The target is a four helix bundle protein from Balneolaceae.

Target sequence: MHNYKELSVWNKSVSLATDIYASTKTFPGIEKFGITSQIRRSTVSISSNIAEGAGRFGKKEFRHFLNIAYGSSFELETQLIISKNLDYLSELQFNQLTEDLITIQKMLYKLIKSLN

Starting binder sequence: MTEEERAELFDKYMEAYNEKAKNGEDTSEISEAIVEELPDLSGETFYEYFEKFYEKHGDKYFN

Every structure here is modeled, and every verdict on binding is a prediction drawn from a modeled interface rather than a measurement.

Y54, in the binder's third helix, rests against target Y21, K25 and R40. What is the verdict on Y54N: tighter, looser or the same binding?

Prediction: Looser. The variant has no reliable placement on the target. Asparagine is probably too short and polar to replace a ring lying among these large side chains. The starting design remains the parent sequence, the best so far, on which the next step builds.

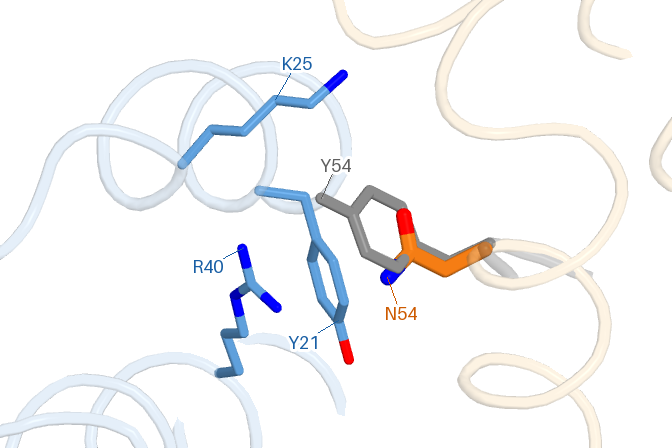
Y54N beside target Y21, K25 and R40, with the old side chain in gray, the new one in orange and target residues in blue. The close-ups each come from a single predicted structure, whose polar contacts are dashed; only those that persist from model to model count as bonds in the text.

Binder F50, also in the third helix, contacts target A17, Y21 and V44. Relative to the parent sequence, is F50I a tighter or a looser binder?

Prediction: Much looser, with no dependable pose. Isoleucine is hydrophobic too, but likely cannot span this patch as a flat ring does. F50 stays.

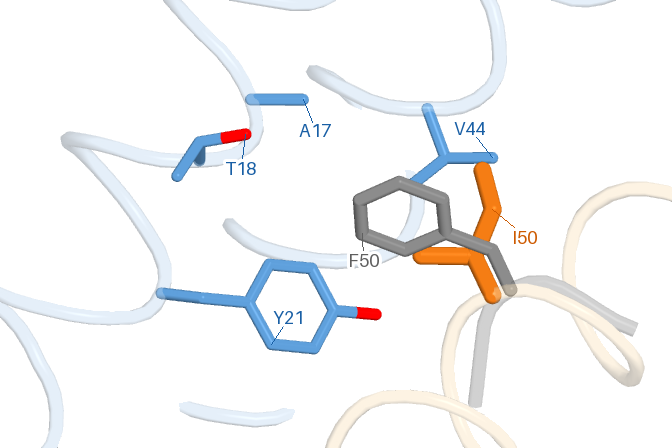
F50I laid onto the earlier design's pose, with target A17, T18, Y21 and V44.

L41, in a binder loop, only grazes target E52. Should I expect L41A to leave binding intact, or change it?

Prediction: Change it, much for the worse. The modeled placement becomes uncertain. So faint a contact does not explain this; leucine may support the binder's own fold, and it is retained.

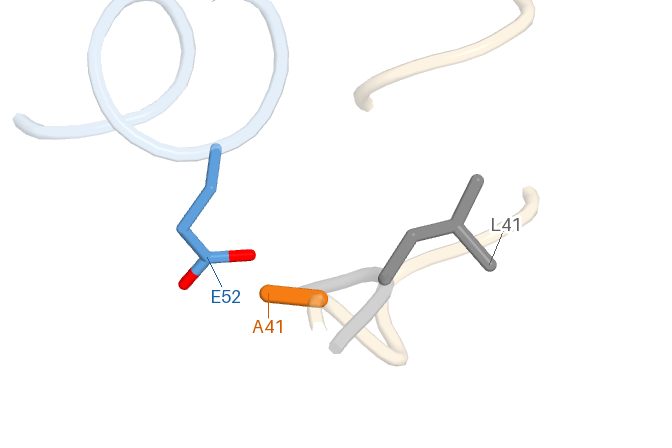
L41A near target E52.

Y17, in the binder's first helix, touches target W10 and V14 and hydrogen-bonds to the backbone of N11. Does Y17W bind more tightly than the parent sequence?

Prediction: Yes, far more tightly. Tryptophan hydrogen-bonds to target N11 and lies against N11, V14 and S15. Its larger ring probably covers more of this helix while still offering a hydrogen-bond donor. Y17W joins the parent sequence.

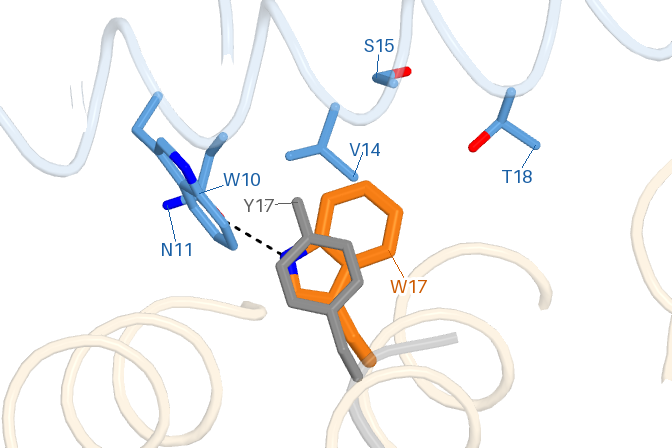
Y17W with target W10, N11, V14, S15 and T18.

E36, in the binder's second helix, brushes target M1 and H2, while binder Y54 meets target Y21, K25 and R40. Good or bad for binding: E36L+Y54F?

Prediction: Very bad, and neither is kept. L36 makes no lasting contact. F54 holds target Y21 and K25 but loses R40, and binder G58 loses its backbone hydrogen bond to K25. The missing hydroxyl may matter, but this step cannot separate the substitutions.

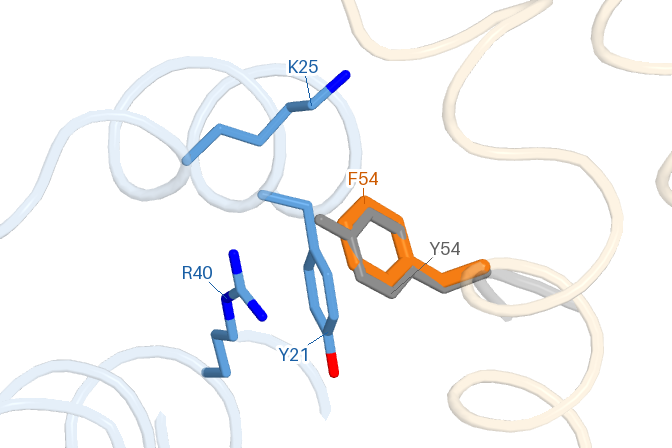
Y54F with target Y21, K25 and R40.

What is the verdict on Y54W, which enlarges the binder ring lying against target Y21, K25 and R40?

Prediction: Much looser, with no trustworthy pose. Since asparagine also fares poorly, the site seems to favor tyrosine's particular size and shape. Y54 stays.

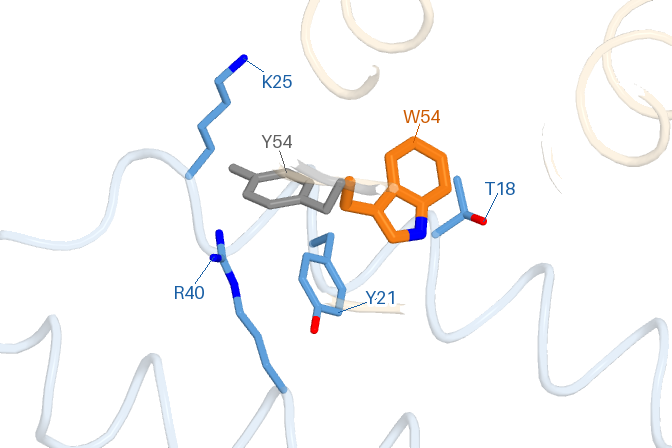
Y54W with target T18, Y21, K25 and R40.

S28, in the binder's second helix, scarcely reaches target Y4 and N11. Is S28M a tighter or a looser binder than the parent sequence?

Prediction: Neither; affinity is about the same. Methionine contacts target Y4, L7, S8 and N11, and binder S31 gains L7, but binder W17 loses its packing against N11. Gains and losses may cancel. The substitution is not adopted.

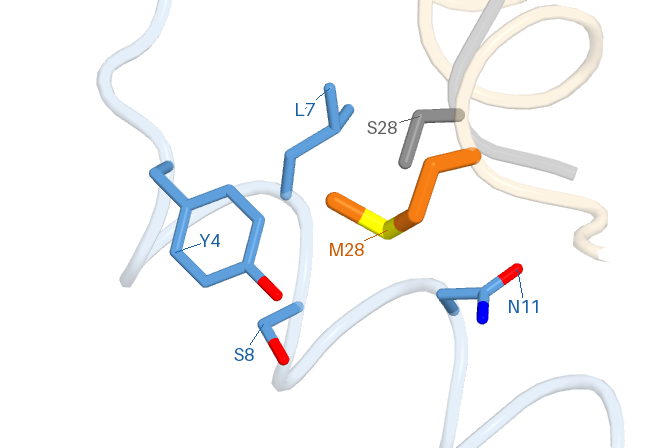
S28M with target Y4, L7, S8 and N11.

F62, in the binder's terminal loop, leans on target T18 and Y21, and its backbone hydrogen-bonds to K25. Should I expect F62L to preserve binding or change it?

Prediction: Change it, for the worse. Leucine touches target T18, Y21, A22 and K25, and binder E32 gains L7. However, binder Y54 trades K25 and R40 for T18, and the backbone bonds from positions 58 and 62 to K25 disappear. The phenyl ring probably keeps this end seated, and it stays.

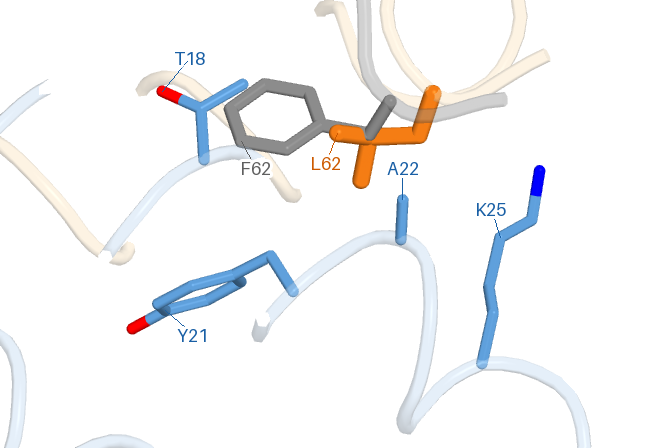
F62L with target T18, Y21, A22 and K25.

Binder W17 engages target N11, V14 and S15, and V35, in the binder's second helix, touches target M1. Does W17S+V35W bind more tightly than the parent sequence?

Prediction: No; binding is far weaker, and the placement is unreliable. Serine gives up a broad ring, while tryptophan may crowd position 35. Either could be responsible, and both are discarded.

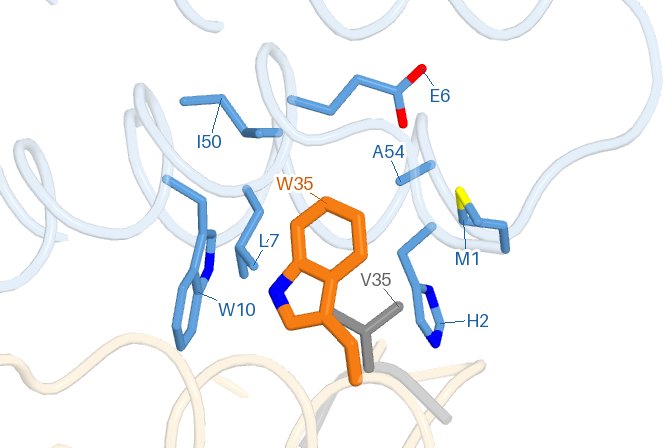
V35W with target M1, H2, E6, L7, W10, I50 and A54.

In the binder's second helix, E32 skims target H2 and L7, and V35 meets target M1. Good or bad for binding: E32V+V35I?

Prediction: Good. V32 settles against target L7, and I35 reaches H2 and A54, although binder G43 loses a backbone hydrogen bond to target E52. Moderately sized hydrophobic side chains plausibly suit this largely nonpolar patch. Neither can be credited alone, and both enter the parent sequence.

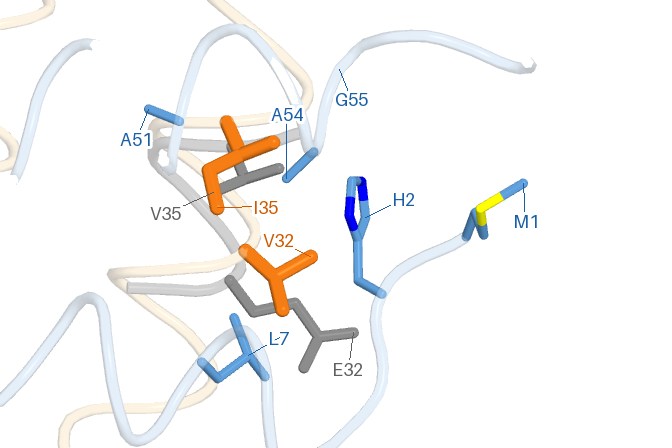
E32V+V35I with target M1, H2, L7, A51, A54 and G55.

Binder S28 now lightly touches target L7, and Y61, in the binder's third helix, grazes target T18. Tighter, looser or the same with S28Q+Y61R?

Prediction: Much looser, so both are dropped. Q28 contacts target Y4 and L7. R61 touches S15 and T18, hydrogen-bonds to S15 and forms a salt bridge with D19. Yet binder Y54 loses target K25 and R40, and binder G58 loses its bond to K25. The new contacts may draw this end out of position, though neither substitution is isolated.

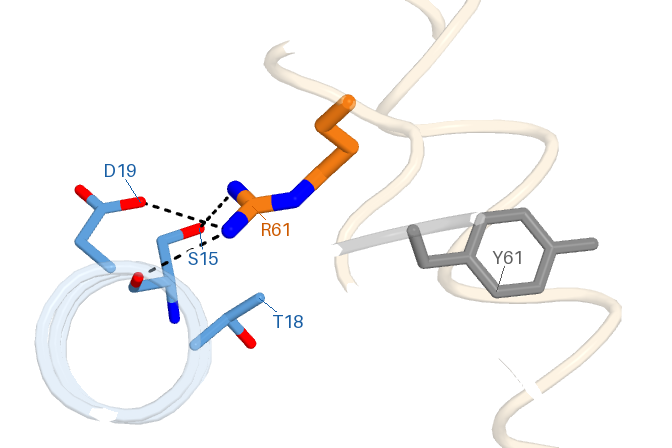
Y61R with target S15, T18 and D19, the old binder laid onto the new pose.

G43, early in the binder's third helix, makes only glancing contact with target S48 and E52. Is G43E a tighter or a looser binder than the parent sequence?

Prediction: Tighter. Glutamate lies against target S45 and hydrogen-bonds to S45 and N49. It likely helps by reaching polar partners that glycine cannot, and may also steady the helix. G43E is carried forward.

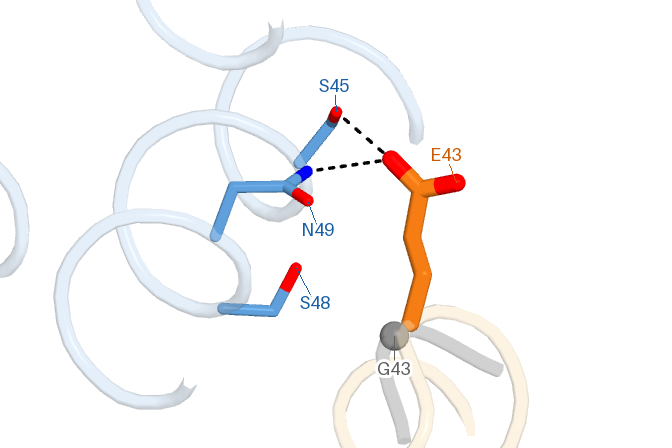
G43E with target S45, S48 and N49.

Binder F50 still spans target A17, Y21 and V44. Should I expect F50L to leave binding intact, or change it?

Prediction: Change it, much for the worse. Leucine retains only V44. Binder Y54 shifts from target K25 and R40 to T18, and binder G58 loses its bond to K25. As with isoleucine, an aliphatic side chain seems unable to fill the ring's place. F50 remains.

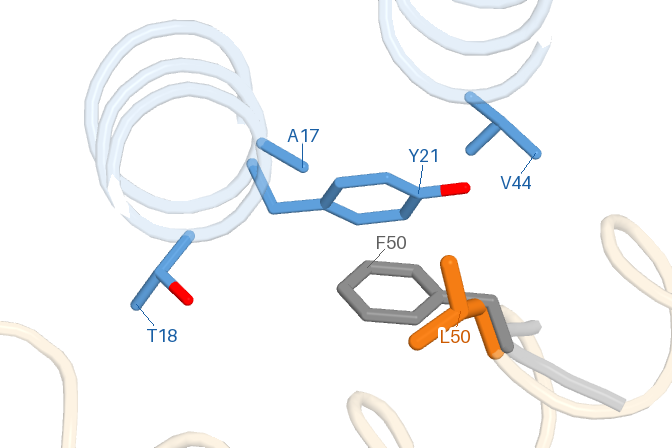
F50L with target A17, T18, Y21 and V44.

Binder W17 now covers target W10, N11 and V14 and hydrogen-bonds to N11. Does W17Y bind more tightly than the parent sequence?

Prediction: No; binding is weaker. Tyrosine touches the same residues and hydrogen-bonds to N11, including its backbone, while binder D40 gains a salt bridge to target R56. These contacts do not explain the decline, but it agrees with the earlier preference for the larger ring. W17 stays.

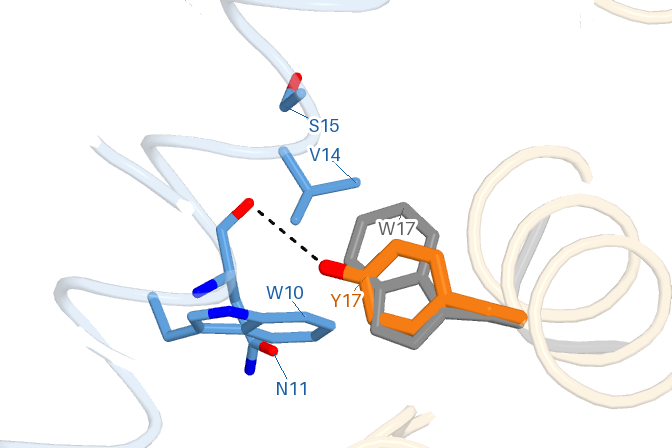
W17Y with target W10, N11, V14 and S15.

In the binder's third helix, F50 meets target A17, Y21 and V44, and G58 bonds through its backbone to target K25. Good or bad for binding: F50L+G58M?

Prediction: Very bad; neither is adopted. L50 again keeps only V44, and M58 finds no stable partner. Binder Y54 leaves target K25 for T18, binder I35 and E43 lose target A51 and N49 respectively, and binder D40 nears the like-charged target E52. F50L alone causes a large predicted loss, so methionine's share is unclear.

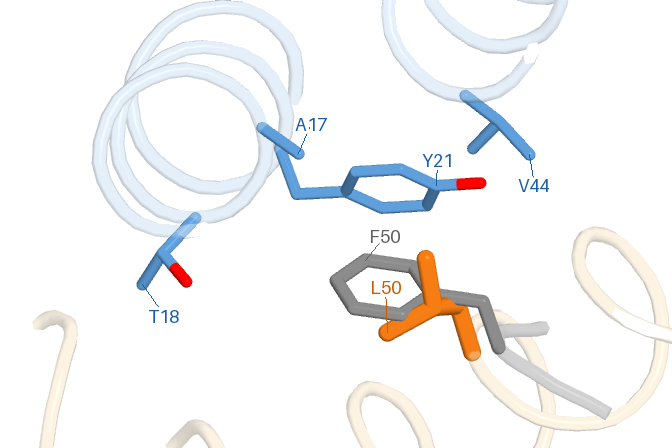
F50L, from the paired variant, with target A17, T18, Y21 and V44.

Binder E36, in the second helix, now rests against target H2. What is the verdict on E36R: tighter, looser or the same?

Prediction: Much looser. Arginine makes no persistent contact. Binder F46 loses target V44 and S47, binder F50 trades target A17 for S47, and binder D40 approaches the like-charged target E52, although binder M14 gains target V14. Losing H2, which leucine here also fails to hold, may unsettle the wider interface. E36 is retained.

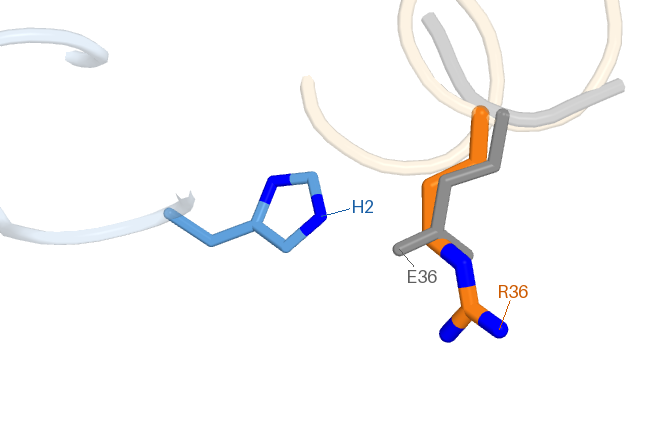
E36R near target H2.

The best design overall carries Y17W+E32V+V35I+G43E. It has a confidently modeled interface and is predicted to bind far better than the starting design.

Final binder sequence: MTEEERAELFDKYMEAWNEKAKNGEDTSEISVAIIEELPDLSEETFYEYFEKFYEKHGDKYFN

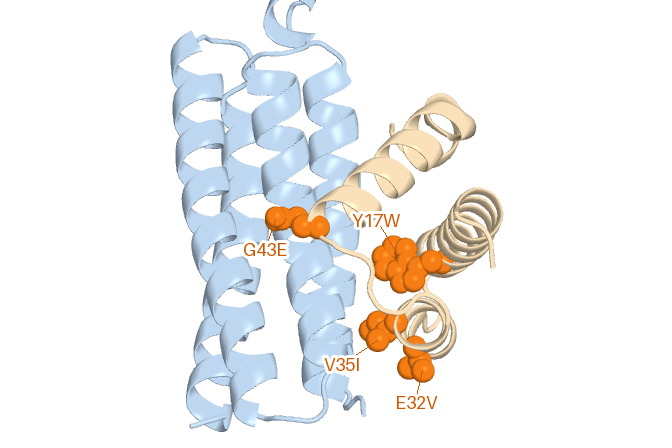
The final complex, with the target in pale blue, the binder in pale orange and side chains that differ from the start as orange spheres.

What does this target want from a binder?

The predictions favor specific aromatic side chains: tryptophan at binder position 17 over target W10, N11 and V14; phenylalanine at 50 against A17, Y21 and V44; tyrosine at 54 against Y21, K25 and R40; and phenylalanine at 62 beside T18 and Y21. They also favor valine at 32 together with isoleucine at 35 near target H2, L7 and A54, glutamate at 36 beside H2, glutamate at 43 bonding to S45 and N49, and leucine kept at 41.

Other modeled contacts are never varied, so their preferences are unknown. These include binder F46 and Y47 around target V44, binder S31 and I34 at target W10, and the salt bridge from binder E44 to target R41.

The predictions argue against smaller side chains at the aromatic positions, tryptophan at 54 and arginine at 36. Extra contacts alone are no assurance of gain, particularly when they cost binder Y54 its hold on target K25 and R40, or the binder's backbone its hydrogen bonds to K25.